The target was tubulin-specific chaperone A from Aspergillaceae: MAPRSQLEIHTASLGRLVKEEASYHSELKEQTERIKKLEAQTGNDDENREYTLNQERMALQQTRNVLPSLKQKIEESIATLDGLLIEEGKKGPESNVEHINAAKEVISKARTAEREIA

The starting nanobody, numbered sequentially along the chain, was: QLQLVESGGGLVQAGGSLRLSCTASGFVKVQGWFRQGPGKEREFVASILRALGEPYYADSVKGRFTISRDNAKNTLYLQMNSLKSEDTAVYYCAAATRLRNLFGPTPDAYDYWGKGTRVTVSS

Here is the predicted structure of the unmutated complex.
Amino acid sequence: MAPRSQLEIHTASLGRLVKEEASYHSELKEQTERIKKLEAQTGNDDENREYTLNQERMALQQTRNVLPSLKQKIEESIATLDGLLIEEGKKGPESNVEHINAAKEVISKARTAEREIA
Amino acid sequence: QLQLVESGGGLVQAGGSLRLSCTASGFVKVQGWFRQGPGKEREFVASILRALGEPYYADSVKGRFTISRDNAKNTLYLQMNSLKSEDTAVYYCAAATRLRNLFGPTPDAYDYWGKGTRVTVSS
Repeated sequence: MAPRSQLEIHTASLGRLVKEEASYHSELKEQTERIKKLEAQTGNDDENREYTLNQERMALQQTRNVLPSLKQKIEESIATLDGLLIEEGKKGPESNVEHINAAKEVISKARTAEREIA
Repeated sequence: QLQLVESGGGLVQAGGSLRLSCTASGFVKVQGWFRQGPGKEREFVASILRALGEPYYADSVKGRFTISRDNAKNTLYLQMNSLKSEDTAVYYCAAATRLRNLFGPTPDAYDYWGKGTRVTVSS
């Protein structure tokens, strides 16, 4: 029996959350640029333009709604990993240095991403 | 390449229930179910946002069908209750990696499609 440890499981989980958050931020930027382009258009096609703008603004709001939930999940995952790192460190010579280093690396990436996005 | 695999279709008597599943091979932001009955156009059934779990339903299935996700298994479900003969169709799982057009019944909003699973509701 060689199931992944809780430290490994939560390291992978935080890594996925960080990638998901980055994807939503990238989409937010793209949505904002598209809306700005549509708002700057001139011409007589107001009905089609307004319909498209409404659709894009709804999609933007959905992206915005996701980000606070992801931020909270990331903060909770970091806290969980911090606790798991403390428990792993108590094993002394039996601790798994590779798993410790991976967890510390993903936490560092997550904290850096949160500061840059904020 | 993102792949979607449906399962759970079959034959059921009117009034019965079935649960469809769709497993995705990669990250998606929205998934949905569409269906195509004999001699009919493909129509929207339901969709759901991965992150928020917010569901959307076609009027014809509202109250009878429930869409949900298991994010750990990356699997989409459609629980179909109180089935009617008009629900007979091939059901397709669909997915998008972008949030554009989340509420539309338009298949063009979805980039990836499964091969479908047949549901037959007998009288």

Nothing here was measured, and all structures and outcomes came from computational prediction.

The first trial made the swaps L99I and R100K, and the predicted call was worse than the starting design. Binder Leu99 had nestled among the target's Tyr24, Glu27, Gln62 and Thr63, while binder Arg100 lay against the like-charged target Arg34. The variant could not be placed reliably. Isoleucine's branching near the backbone may have fitted poorly, but the lysine could also have contributed.

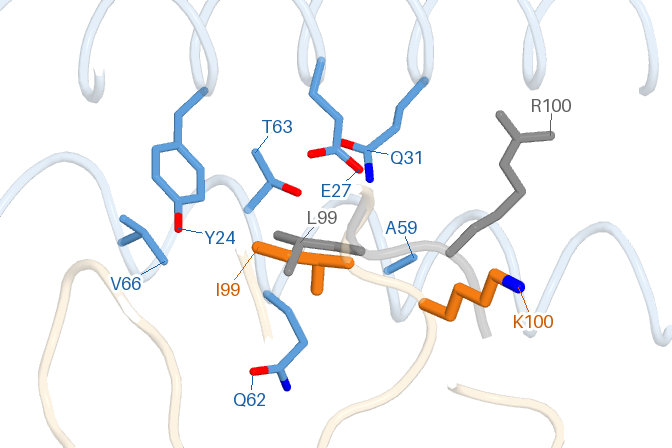
L99I and R100K near target Tyr24, Glu27, Gln62 and Thr63, with old side chains gray, new ones orange and target residues blue. The close-ups each come from a single predicted structure, whose polar contacts are dashed; the text goes by what most predictions agree on, which may be fewer bonds.

For the N101A and G104Q variant, the interface was predicted to bind better, making it the current lead. Neither position had made a lasting contact, and the new Gln104 only grazed target Gln55. Binder Arg100 gained a hydrogen bond to that glutamine, although other contacts went, including binder Arg98's salt bridge to target Glu30. The benefit may have come indirectly, through loop shape.

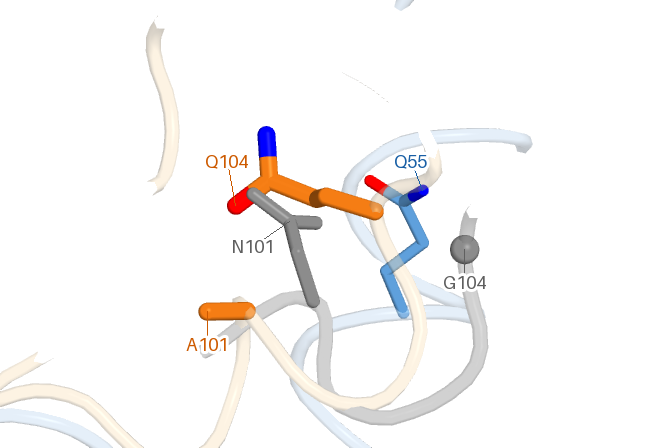
N101A and G104Q, shown with target Gln55.

Next came R98S with R100F: no real predicted change from the current lead, so neither was kept. Binder Arg98 had sat near the positive target Arg34, whereas serine hydrogen-bonded to target Glu27. Phe100 preserved the old arginine's packing against target Gln55 and Glu56 but gave up its hydrogen bond and salt bridge. Gains and losses may have cancelled.

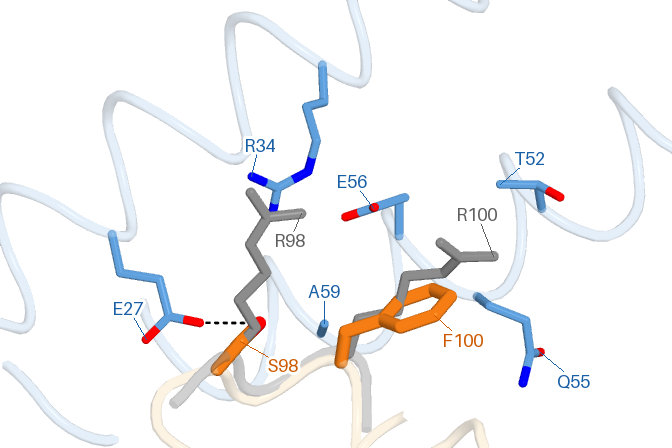
R98S and R100F with target Glu27, Arg34, Gln55 and Glu56.

On L102N with Q104R, the computed call was worse. Binder residue 102 traded a glancing contact with target Gln62 for one with Gln55, and Arg104 found no regular partner. The nanobody shifted, restoring Arg98's salt bridge but separating its Leu52 from target Asn65 and its Phe103 from target Met58. Swaps at the edge thus seemed able to disturb packing farther in.

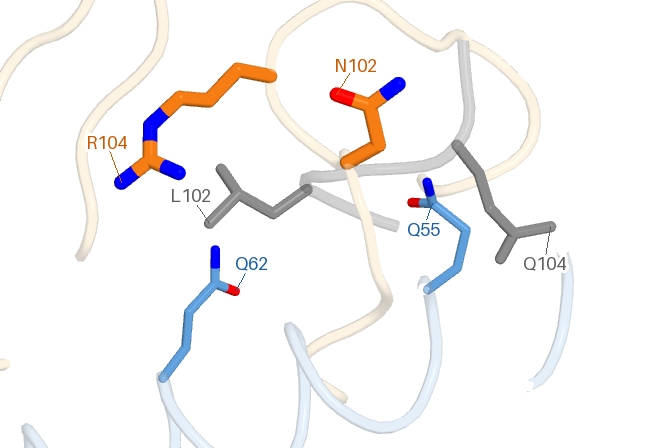
L102N and Q104R with target Gln55 and Gln62.

The Q104P and P105T variant was predicted to bind far worse. Binder Gln104 had only brushed target Gln55 and Pro105 had no consistent contact, so lost contacts hardly explained why no dependable complex emerged. Proline restricts the backbone, and moving it along by a residue may have distorted the loop carrying binder Phe103.

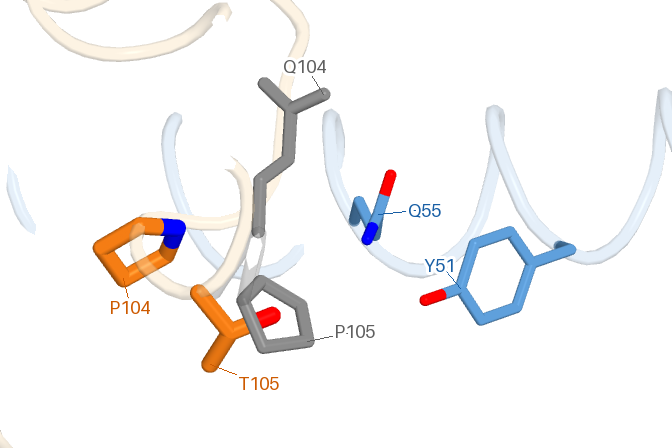
Q104P and P105T, overlaid on the earlier design's pose, with target Tyr51 and Gln55.

The next trial was A101G with Q104G: a large predicted regression from the current lead. Binder Gly101 gained a backbone hydrogen bond to target Gln62, while target Gln55 lost its light contact with binder residue 104 and its hydrogen bond from binder Arg100. Glycines give a loop more freedom, which plausibly made the bound shape costlier to hold.

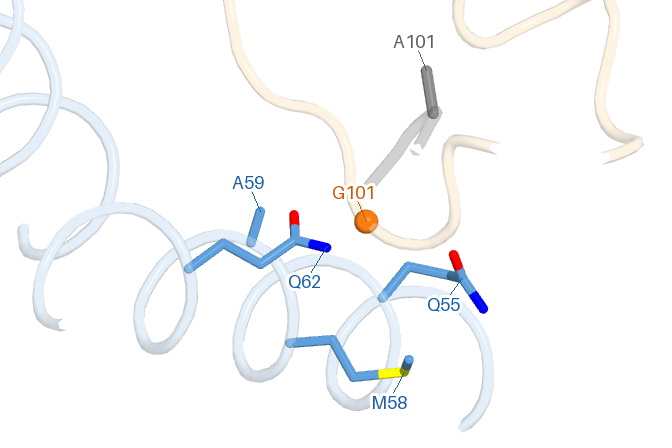
A101G with target Gln55, Met58, Ala59 and Gln62, the old binder overlaid on the new pose.

For L49H with R100Q, the prediction was far worse. Binder Leu49 had rested against target Gln62, and binder Arg100 had engaged target Gln55 and formed a salt bridge with Glu56. The variant had no convincing placement. Since Arg100 had been replaced without net cost alongside R98S, suspicion fell on the more polar histidine, though it was not tested alone.

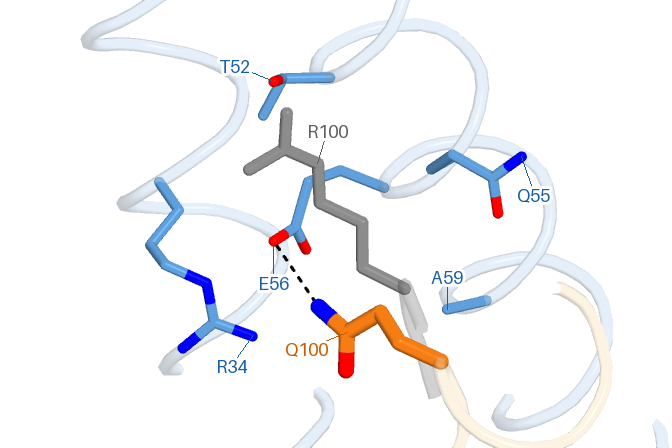
R100Q with target Arg34, Gln55 and Glu56.

With K29H and L52E, the interface was expected to bind far worse, and its geometry became uncertain. Binder Lys29 had hydrogen-bonded to target Ser23, lain against Tyr24 and paired with the charge of Glu27. Histidine, shorter and mostly neutral, probably could not do all that. Meanwhile, glutamate put a charge where binder Leu52 had covered target Asn65 and Val66.

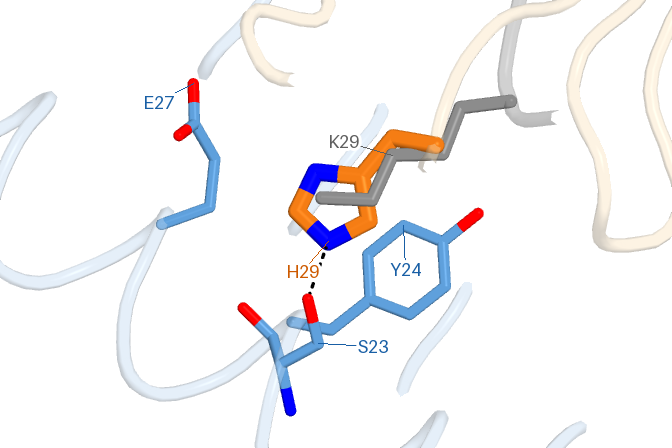
K29H with target Ser23, Tyr24 and Glu27.

Then came R98D with F103S: a steep computed drop from the current lead. Binder Phe103 had spread across target Met58, Ala59 and Gln62, a surface serine is too small to cover. Aspartate at binder position 98 removed a like-charge pairing with target Arg34, but risked repulsion from the target's Glu27 and Glu30. Either swap could explain why no clear binding mode remained.

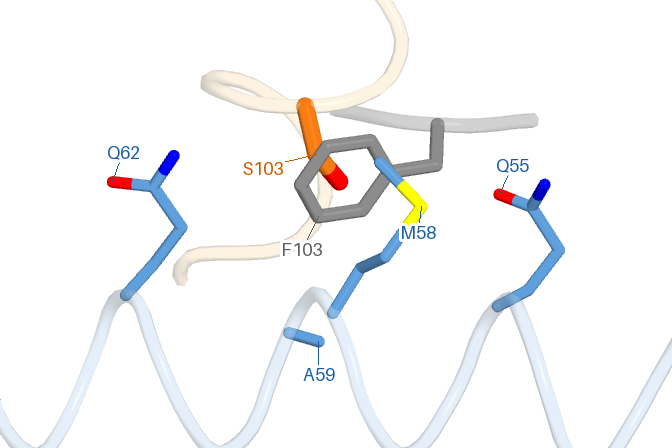
F103S with target Gln55, Met58, Ala59 and Gln62.

L52Q with L99Y drew a predicted call of far worse. Binder Leu52 had offered a nonpolar surface to target Asn65 and Val66, and binder Leu99 had fitted between the helical stretches bearing target Tyr24 and Gln62. Glutamine may have been too polar and tyrosine too bulky, but there was no trustworthy structure to check this against.

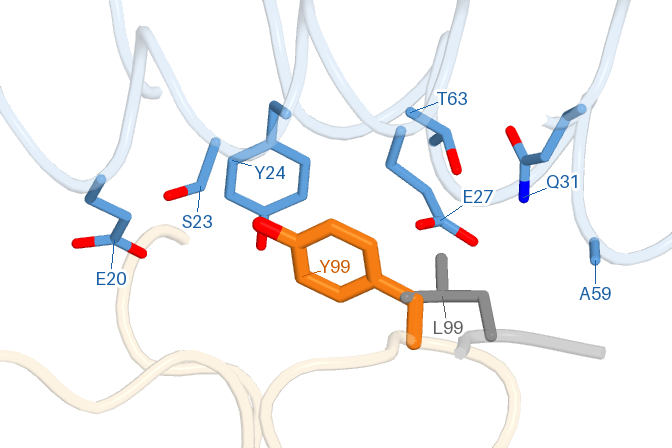
L99Y with target Tyr24, Glu27, Ala59 and Thr63.

For the F27Y and K29L variant, modelled binding was far worse, with no settled position on the target. Tyrosine added a hydroxyl to the binder ring that had leaned on target Glu20. Leucine kept some of binder Lys29's hydrocarbon character but lacked the amine for target Ser23 and Glu27, which looked like the greater chemical loss.

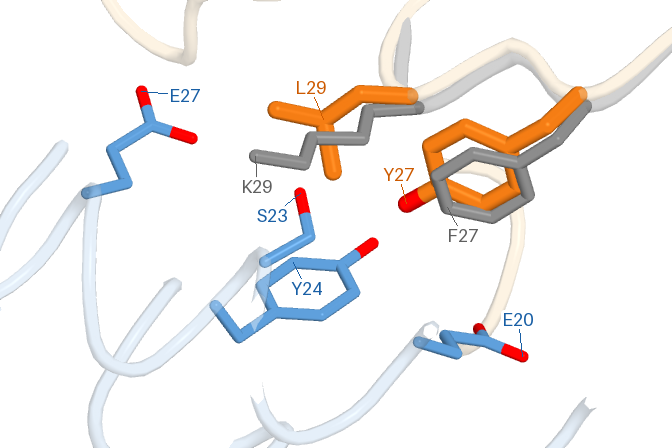
F27Y and K29L, overlaid on the earlier design's pose, with target Glu20, Ser23, Tyr24 and Glu27.

K29Y with R50K followed: a large predicted step down from the current lead. Binder Lys29 and Arg50 had formed salt bridges to target Glu27 and Glu20, respectively, and the new contacts could not be assigned with confidence. Position 50 stayed positive, so exchanging the flexible, charged Lys29 for a neutral ring seemed the likelier cause.

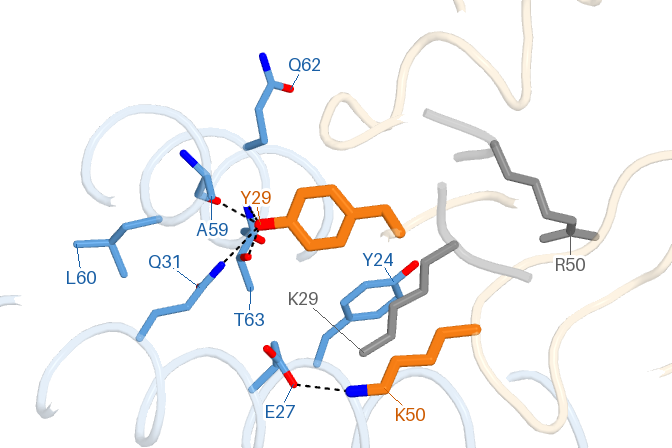
K29Y and R50K with target Tyr24, Glu27, Gln31 and Gln62.

On K29A with Q104R, the computed verdict was far worse, and the nanobody found no reliable fit. Alanine removed nearly all of the side chain that had reached target Ser23, Tyr24 and Glu27. That again pointed to binder Lys29, although Q104R, beside target Gln55, had also appeared in an earlier losing pair.

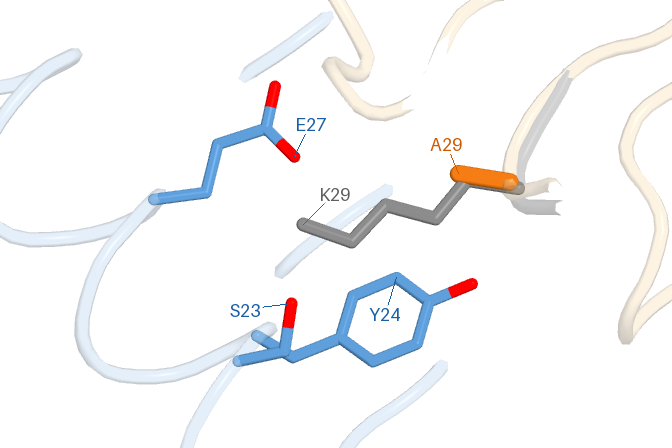
K29A, overlaid on the earlier design's pose, with target Ser23, Tyr24 and Glu27.

The L52Y and F103D variant was predicted to bind much more weakly. Tyrosine put a larger ring where binder Leu52 had met target Asn65 and Val66. Aspartate replaced binder Phe103 with a small, charged group that would be costly to bury against target Met58 and Ala59. Without a credible complex, neither explanation could be confirmed.

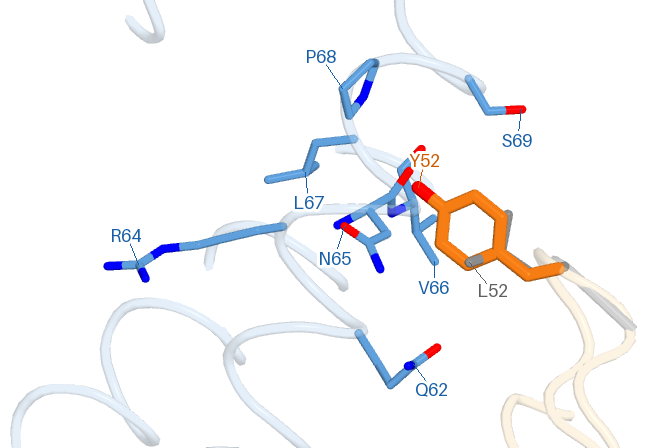
L52Y, overlaid on the earlier design's pose, with target Asn65, Val66 and Ser69.

Next was R50V with D108S: a large predicted improvement, and both swaps joined the current lead. Valine gave up binder Arg50's salt bridge to target Glu20, and neither it nor binder residue 108, old or new, held a steady contact. Elsewhere, binder Phe27 regained packing on target Tyr24, binder Tyr56 hydrogen-bonded to target Gln62, and binder Arg98 settled against target Glu27, while binder Arg100 lost its hydrogen bond to target Gln55. Exposed salt bridges often contribute little, and the swaps may have let the loops seat better. Direct contacts did not explain the gain, and neither swap could take sole credit.

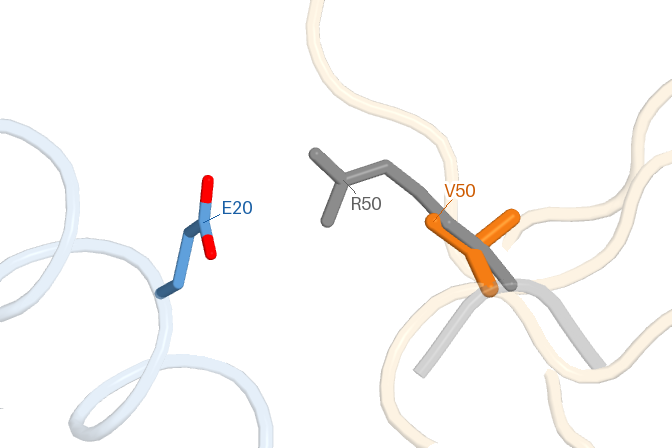
R50V with target Glu20.

For F27E with L49T, the predicted call was far worse, with no well-defined complex. Binder Phe27 had lain against target Glu20 and Tyr24, so glutamate probably brought repulsion as well as losing the ring's packing. Threonine also offered less reach and nonpolar surface than binder Leu49 had given target Gln62 and Val66.

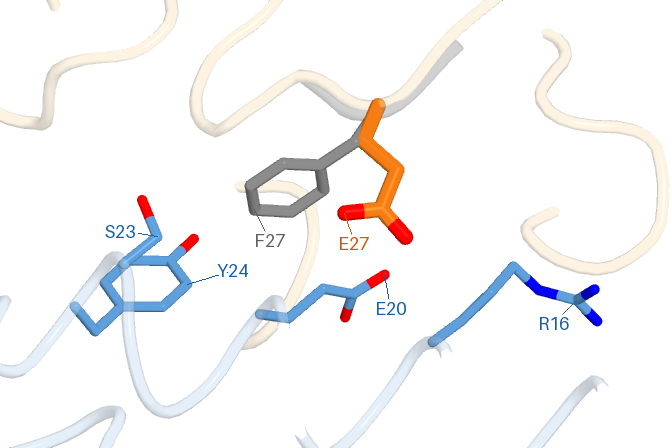
F27E, overlaid on the earlier design's pose, with target Arg16, Glu20 and Tyr24.

With A51S and L102F, the interface was modelled as binding far worse. Binder Ala51 had touched target Val66, whereas serine met target Glu20 and hydrogen-bonded to Tyr24, keeping the backbone bond to Lys73. Binder Phe102 lost the leucine's faint contact with target Gln62. The nanobody moved, and despite some new packing, its Phe27, Leu49 and Leu52 parted from target Tyr24, Gln62 and Asn65, respectively. The added hydrogen bond apparently did not repay that rearrangement.

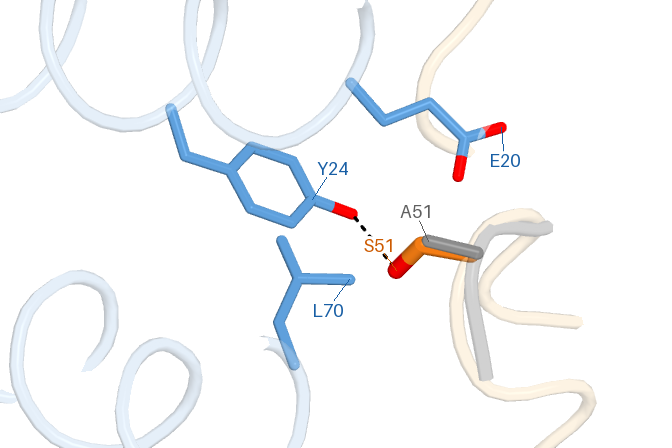
A51S with target Glu20, Tyr24 and Leu70, the old binder overlaid on the new pose.

Then came E54L with F103V: a predicted regression from the current lead. Leucine could not reproduce binder Glu54's hydrogen bond to target Gln62, and the bond from binder Tyr56 went too. Val103 still touched target Gln55, Met58 and Ala59, but no longer reached Gln62 or made the backbone bond to Gln55. Staying hydrophobic may explain why this pair cost less than those with serine or aspartate at 103.

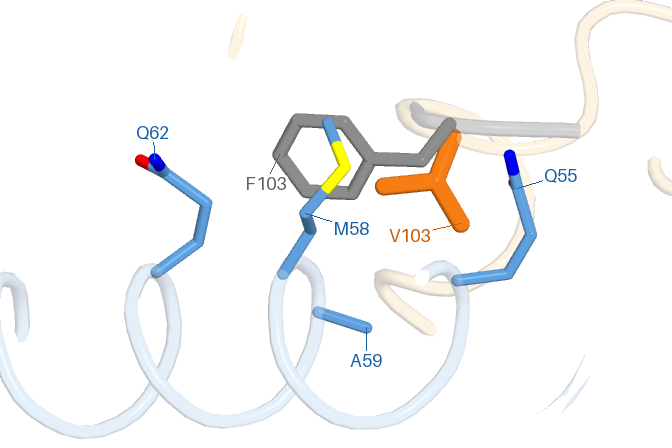
F103V with target Gln55, Met58, Ala59 and Gln62.

The best design overall carried R50V, N101A, G104Q and D108S. It had a confidently modelled interface and was predicted to be far better than the start: QLQLVESGGGLVQAGGSLRLSCTASGFVKVQGWFRQGPGKEREFVASILVALGEPYYADSVKGRFTISRDNAKNTLYLQMNSLKSEDTAVYYCAAATRLRALFQPTPSAYDYWGKGTRVTVSS

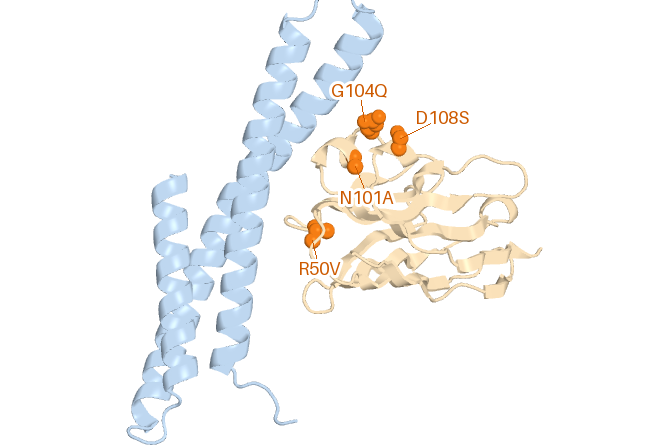
The whole final complex, with the target pale blue, the binder pale orange and the side chains changed from the start as orange spheres.

Against this helical surface, the predictions favored close hydrophobic packing supported by well-placed polar groups. Binder Leu99 sat among target Tyr24, Glu27, Gln62 and Thr63. Aromatic rings suited binder position 27, against target Glu20 and Tyr24, and position 103, over target Met58, Ala59 and Gln62. The binder's nonpolar Leu49, Ala51 and Leu52 gathered around target Val66. The favored polar contacts were a long, positive binder Lys29 reaching target Ser23 and Glu27, and hydrogen bonds from binder Glu54 and Tyr56 to target Gln62. The binder's arginines at 50, 98 and 100 looked more negotiable.

Because swaps came in pairs, these preferences remained inferences. The predictions went against variants that replaced binder Lys29, reshaped Leu99, put polar or acidic groups at the packing positions, or added glycines or moved the proline around Phe103. They favored keeping that core intact and adjusting nearby residues, even at the cost of a salt bridge.